Designing a small protein against the universal stress protein UspA

The target was UspA from Myxococcota, a member of a family associated with bacterial stress responses. The sequence used may represent one domain of the protein.

Target sequence: MKRVLVAVDGSAGASRATHFAARLARSTGASIELVHVYDAPTATYLGLEALTRDDLVQKSAEIGKGSFDAAEAVIEKRVPTTHYVAIGHPAEEIVYRAKDIDADLIVLGSRGLTPVERILLGSVSKRVLQLADRPVTIVPV

The starting binder, 75 residues long, had this sequence: MKFEDTLRDIMKNPGAFANSENRLSPDQLKNLVPPEGYERISIVAGGRSYQFLVDEDMNAIPIHSRPFDPDDDDQ

The two are predicted to dock like this:
């Protein structure tokens, strides 16, 4: 196992997904890429559509800092970590990035509608599961 | 068995763990409280959904598998 992709948004669910991915990466020697996707309205509000794709990629850690900080705190620099920001439909961009870096695994948090001990999928996670061409791990919240 | 080994087995044989004698019913899965030190992890690969109990050392115990249903919110 060489590369694990983790989708994050700064939430507690993303932090739990990151914690699992970090344990897996430490166990296998894999690296982690943290991905955050801005939808078009949010990207427009933040002025991100003025950036070139190369600038967006090169500045991903800075641009996505609000979504990446909680995950970085969980990783504690114990595994090699990269950052990627995209603009578009979250599930599609997550799957596209996983293909682009040839990720061995996509790791997502579940989004529960209730506090019961069930894994409930949010709309993004459900769509990733429909689109993905590689293994997807769902970590409960 | 380590979680990464279970993942490799699933990728090589999409029917892996389908014949597990420890398969839980839907009600048992809904009511499952993971033992101390374990968490419940789902994997979707090759058109199937798998559930495992995984400990802090990445040891994985299979508890359920079924065909993946994209319309089902319970994975």
């Amino acid at each position: 196992m060489k590369r694990v992709l983790v989708a994050v948004d700064g939430s507690a669910g993303a932090s739990r997904a990151t914690h699992f991915a970090a344990r897996l990466a430490r166990s296998t020697g894999a690296s982690i890429e943290l991905v955050h996707v801005y939808d078009a309205p949010t990207a427009t509000y933040l002025g991100l559509e003025a950036l070139t794709r190369d600038d967006l990629v090169q500045k991903s850690a800075e641009i996505g800092k609000g979504s990446f900080d909680a995950a970085e705190a969980v990783i504690e620099k114990r595994v090699p970590t990269t950052h990627y920001v995209a603009i578009g439909h979250p599930a599609e961009e997550i799957v596209y990035r996983a293909k682009d870096i040839d990720a061995d695994l996509i790791v997502l948090g579940s989004r529960g509608l209730t506090p019961v001990e069930r894994i409930l999928l949010g709309s993004v996670s459900k769509r990733v599961l429909q689109l993905a061409d590689r293994p997807v791990t769902i970590v409960p919240v | 068995m380590k979680f990464e080994d279970t993942l490799r087995d699933i990728m090589k044989n999409p029917g892996a763990f389908a014949n597990s004698e420890n398969r839980l019913s839907p009600d048992q899965l809904k009511n499952l409280v993971p033992p101390e030190g374990y968490e419940r992890i789902s994997i979707v690969a090759g058109g199937r959904s798998y559930q495992f109990l995984v400990d802090e050392d990445m040891n994985a115990i299979p508890i359920h598998s079924r065909p993946f249903d994209p319309d089902d919110d319970d994975q």

The site on the target included helical residues F20, R23, L24, S27 and T28, a strand running from V136 to V139 with L105 and P135 nearby, and another helical stretch bearing K126, L129 and Q130. All structures and outcomes described here were computed, not measured. Each mutant was compared with the parent sequence, meaning the best design up to that point.

The first mutant was E4L+D72Y. Binder E4 rested against target T28, while D72 grazed target L121. Carrying these changes, the binder was predicted to bind much as its parent did. L4 kept T28 and reached target M1, but Y72 found no stable partner. The added hydrophobic surface apparently offered little here.

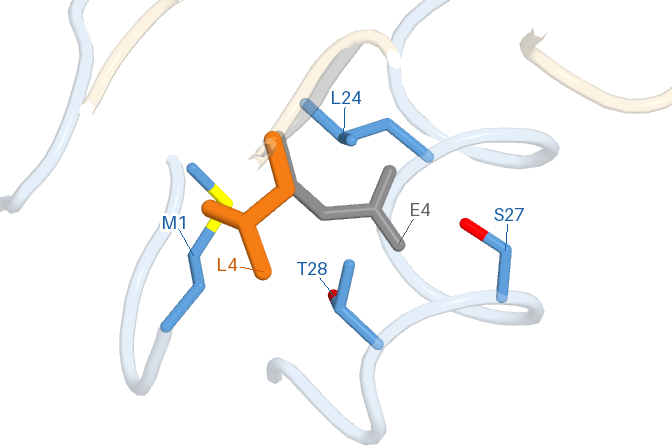
E4L near target M1, L24, S27 and T28, with the old side chain in gray, the new one in orange and target residues in blue. These views use one predicted model apiece and draw its polar contacts as dashes; the description keeps to bonds found in a majority of the models.

In E56Y+P70H, the binder's E56 had only brushed target R23, and P70 had lain against target Q130. With these swapped in, modelled binding remained like the parent's. Y56 leaned on R23 and H70 retained Q130, while binder Q75 left target L121. Neither loop position seemed to need its original side chain.

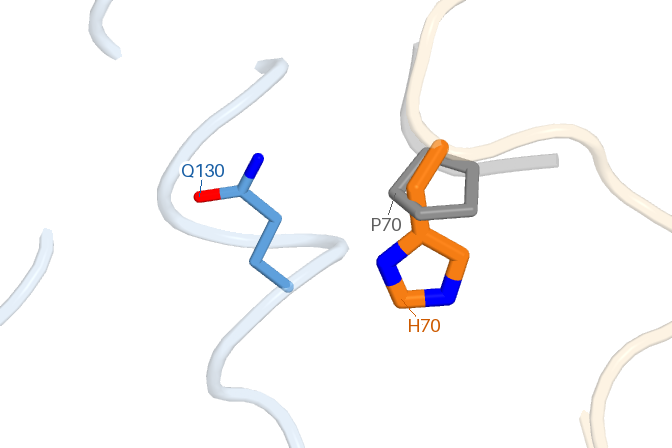
P70H beside target Q130.

M58G+P70D altered the same proline along with binder M58, which spanned target F20, R23 and L24. The pair amounted to a large loss in predicted binding, and no reliable bound arrangement emerged. Glycine has no side chain to cover that helical surface, a plausible cause, although D70 may have contributed.

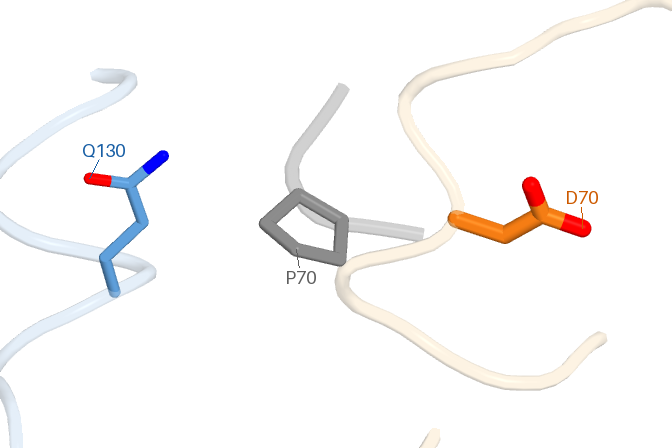
P70D and target Q130, with the mutant superimposed on the parent's pose.

I41D+P70V replaced binder I41, which lay against target F20 and V139, and again the proline at target Q130. For this mutant, predicted binding was lower. D41 retained only F20, and V70 shifted to target K126. Despite new hydrogen bonds elsewhere, binder L7 lost target L105, V54 lost F20, and D73 lost its salt bridge to K126. A carboxylate probably suited the hydrophobic patch poorly, though its effect was not isolated.

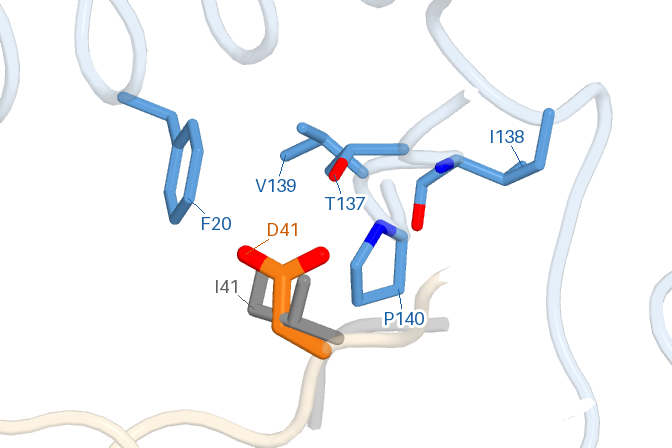
I41D among target F20, T137, I138, V139 and P140.

G46L changed a binder loop residue with no persistent target contact. Predicted affinity rose, and this mutant became the parent sequence. L46 made no lasting contact either, so the contacts did not explain the gain. Leucine may have restricted a flexible loop or improved the binder's own packing.

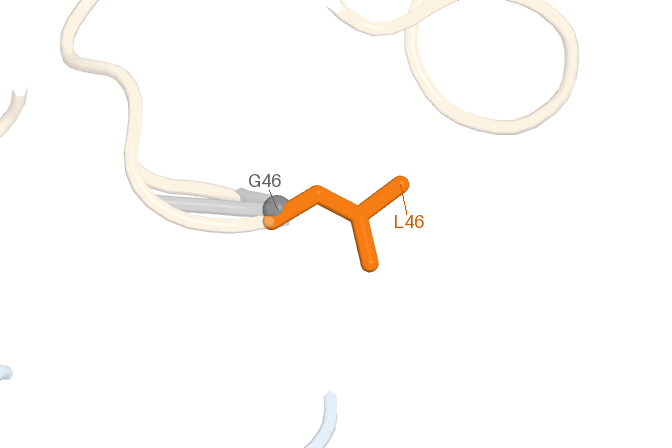
G46L, with no target residue near enough to be drawn.

In F3W+D71T, binder F3 had nestled against target F20 and L24, and D71 had scarcely reached target K126. Carrying both changes, the binder was severely impaired in predicted binding. The new residues kept much the same contacts, but binder R66 came close to the similarly charged target R118. That repulsion, or a poor fit of the larger indole ring, could have been responsible.

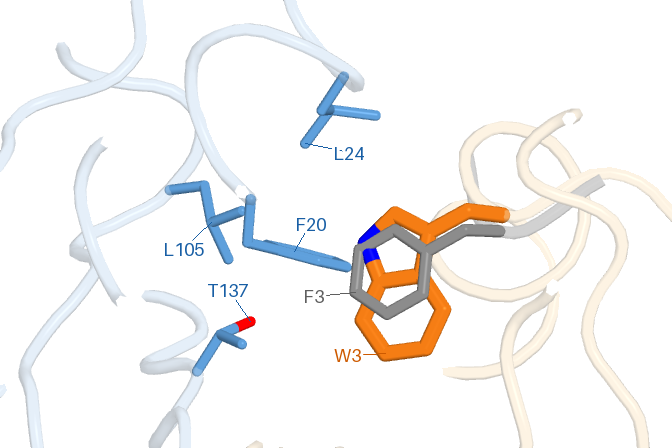
F3W beside target F20, L24, L105 and T137.

L7I+M58R changed binder L7, which touched target P135, and the methionine covering target F20, R23 and L24. The substitutions left computed binding about where it had been. I7 contacted both P135 and target L105. R58 gave up F20 and R23 but kept L24 and hydrogen bonded to target S27, which may have compensated.

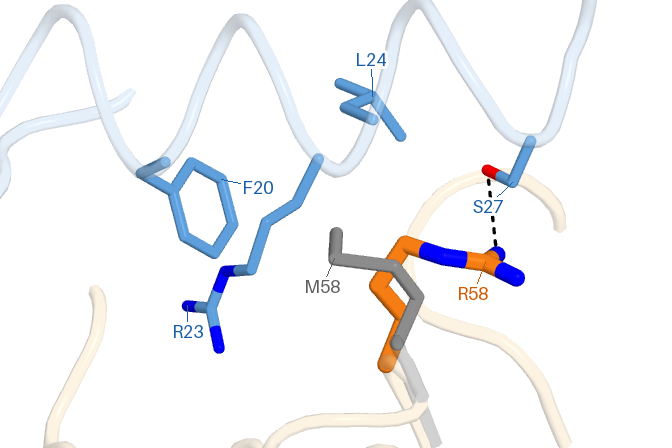
M58R near target F20, R23, L24 and S27.

L7I+M58Y replaced the same binder residues, the leucine at target P135 and the methionine over target F20, R23 and L24. This combination was a major setback for predicted binding. Y58 retained the methionine's partners and hydrogen bonded to the target backbone, but binder E39 lost its salt bridge to R23 and V54 lost F20. Since only position 58 differed from the preceding mutant, tyrosine accounted for the gap, perhaps because its rigid ring displaced neighbors.

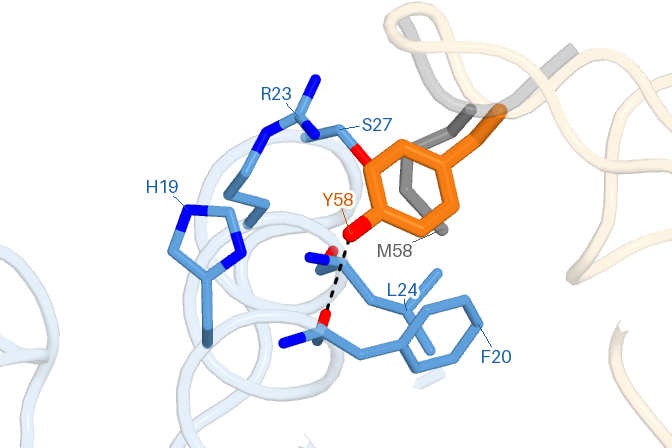
M58Y near target H19, F20, R23, L24 and S27.

F68V shortened a binder loop residue that sat against target L129. Binding was computed to be lower. V68 made no stable contact, and binder P70 slipped off target Q130. A new salt bridge from binder R40 to target E117 did not make up the difference. The phenyl ring probably supplied the reach needed to anchor this loop.

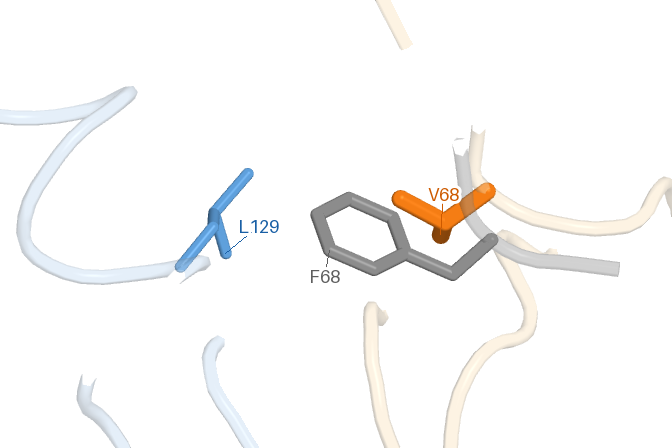
F68V and target L129.

D74E lengthened the binder aspartate that formed a salt bridge with target R118. Predicted affinity stayed level. E74 still touched R118 but without the salt bridge, suggesting that this ion pair near the binder's terminus contributed little.

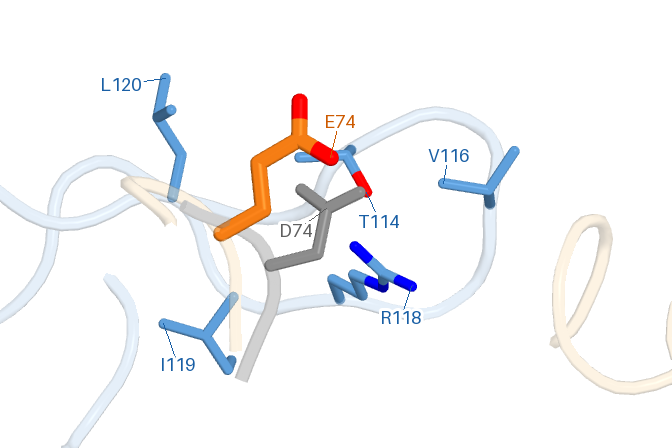
D74E near target T114, V116, R118, I119 and L120.

In S42V+P70L, binder S42 had touched target I138 and paired with it backbone to backbone, while P70 had contacted and hydrogen bonded to target Q130. The mutant was essentially unchanged in predicted binding. V42 kept the backbone bond and met target I119, and L70 stayed against Q130. Strand pairing uses main-chain atoms, which likely explained the tolerance at position 42.

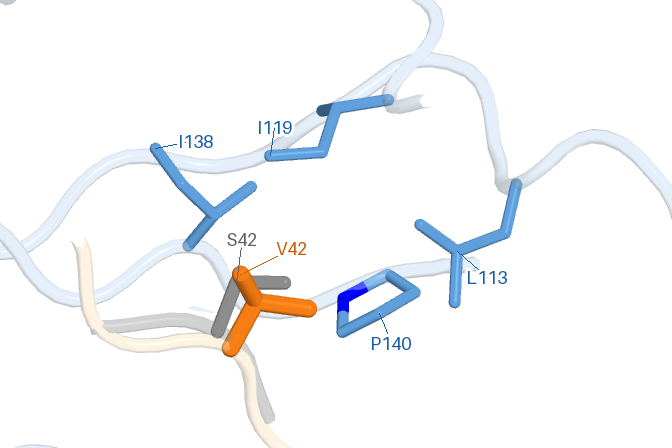
S42V among target L113, I119, I138 and P140.

F3E+V44M replaced the binder phenylalanine at target F20 and L24, together with V44, which touched target L129 and paired with the backbone of target V136. These substitutions produced a far weaker predicted binder, with no trustworthy placement on the target. A charge against a hydrophobic surface, or loss of a compact, strand-favoring valine, could each have been at fault.

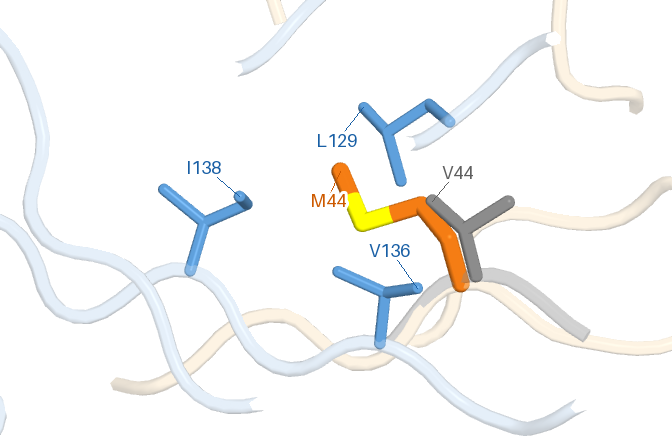
V44M with target L129, V136 and I138.

N19D+D71Y changed binder N19, which had no regular target partner, and D71, which skimmed target K126. The pair was a gain for predicted binding and joined G46L in the parent sequence. D19 remained out of contact, whereas Y71 lay against target Q130 and hydrogen bonded to its backbone. Binder P70 also reached target L129. Tyrosine, offering both a broad ring and a hydroxyl, was the likelier contributor, but it was not tested alone.

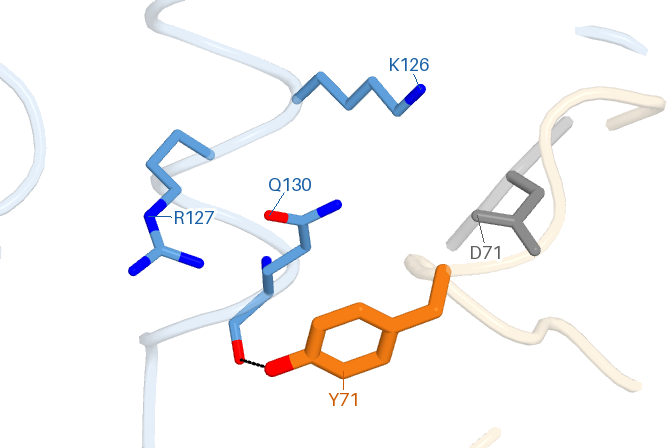
D71Y near target K126, R127 and Q130.

In I41M+Q51E, binder I41 had bridged target F20 and V139, and Q51 had lightly touched target E117. Modelled binding was lower. M41 kept both partners and added target P140, but binder V54 lost F20, E4 lost a hydrogen bond to target S27, and E51 had no stable contact. Methionine may have supported the strand less well than branched isoleucine, or E51 may have been repelled by E117.

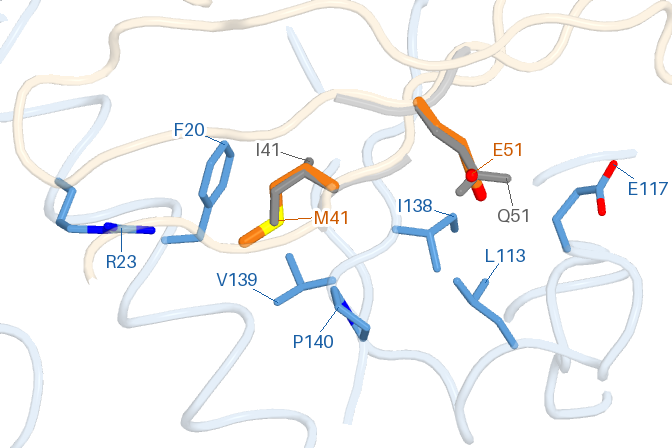
I41M+Q51E with target F20, R23, E117, I138, V139 and P140.

F3Y+P70R altered binder F3, against target F20 and L24, and P70, now against target L129 and Q130. Predicted affinity fell. Y3 added a hydrogen bond to target T137, and R70 bonded to Q130 but left L129. Meanwhile binder L7 lost target P135 and Y71 lost Q130. The new polar bonds may have come at the expense of neighboring packing, with either change possibly to blame.

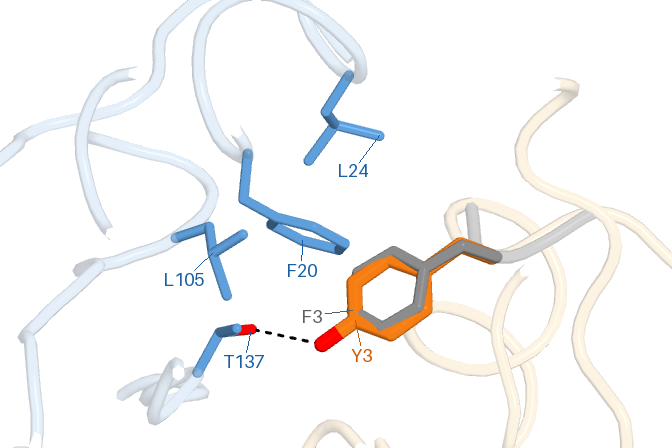
F3Y beside target F20, L24, L105 and T137.

E56D shortened a binder residue in marginal contact with target R23. The mutant was about equal to its parent in predicted binding. D56 formed a salt bridge with R23, while binder E4 lost its hydrogen bond to target S27. As with tyrosine here, closer contact with R23 brought no evident benefit, perhaps because the position was exposed to water.

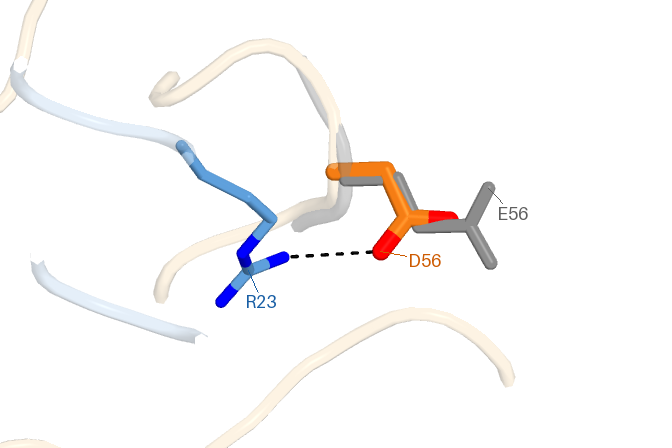
E56D and target R23.

In R40L+H64S, binder R40 had rested on target L113, and H64 had just reached target E117. With both swapped in, the binder was predicted to be stronger, and it became the parent sequence. L40 merely grazed target P140 and S64 had no consistent partner, but binder E39 gained a salt bridge to target R16. Removing the adjacent positive charge may have freed E39 for that pairing, although the changes were not separated.

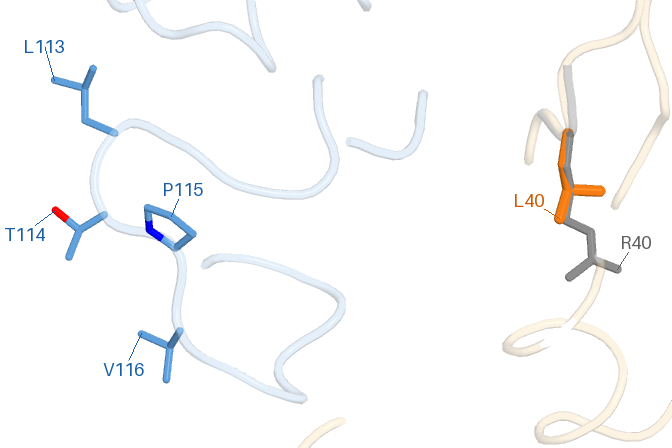
R40L near target L113, T114, P115 and V116.

L7Q+M58K replaced binder L7, against target L105 and P135, and M58, against target F20, R23, L24 and S27. The result was a large loss in predicted binding. Q7 hydrogen bonded to target T137 but left P135. K58 lost L24 and S27 and placed its charge near R23, while binder E39 lost its salt bridges to R16 and R23. Arginine had been tolerated at 58 while bonding to S27, so the placement of the charge, or the polar Q7, probably mattered more than charge itself.

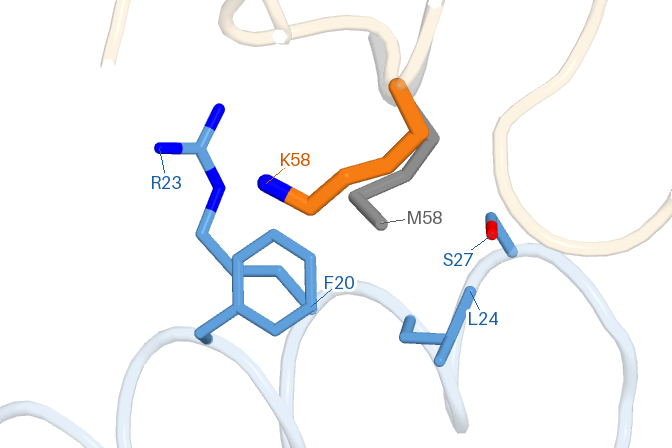
M58K near target F20, R23, L24 and S27.

The best design overall was N19D+R40L+G46L+H64S+D71Y. It had a confidently modelled interface and was predicted to bind far better than the starting binder.

Final sequence: MKFEDTLRDIMKNPGAFADSENRLSPDQLKNLVPPEGYELISIVALGRSYQFLVDEDMNAIPISSRPFDPYDDDQ

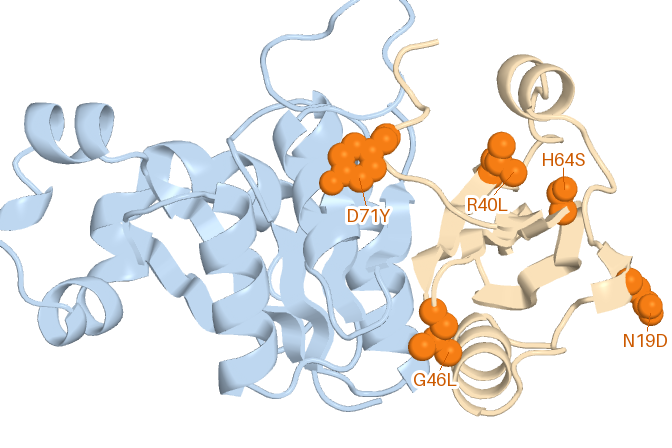
The final complex, with the target in pale blue, the binder in pale orange and the side chains that differ from the start as orange spheres.

The predictions favored a binder that kept its hydrophobic core contacts: phenylalanine at 3 against target F20 and L24, leucine or isoleucine at 7 against L105 and P135, isoleucine at 41 against F20 and V139, and flexible methionine at 58 along the target helix, where arginine was also tolerated. Binder M11 and A45 covered target P135, V54 met F20, and residues 42 and 44 paired with the backbone of target I138 and V136. Around this core, the models favored an acidic residue at 39 facing target R16 and R23, phenylalanine at 68 on L129, and tyrosine at 71 on Q130. Leucines at 40 and 46, aspartate at 19 and serine at 64 accompanied gains with little or no direct contact.

The predictions argued against shortening F68 or putting tyrosine at 58. Less certainly, because the changes came in pairs, they disfavored larger rings or a negative charge at 3, glutamine at 7, aspartate or methionine at 41, methionine at 44, and glycine or lysine at 58. Extra contacts seldom improved predicted binding when established ones were displaced.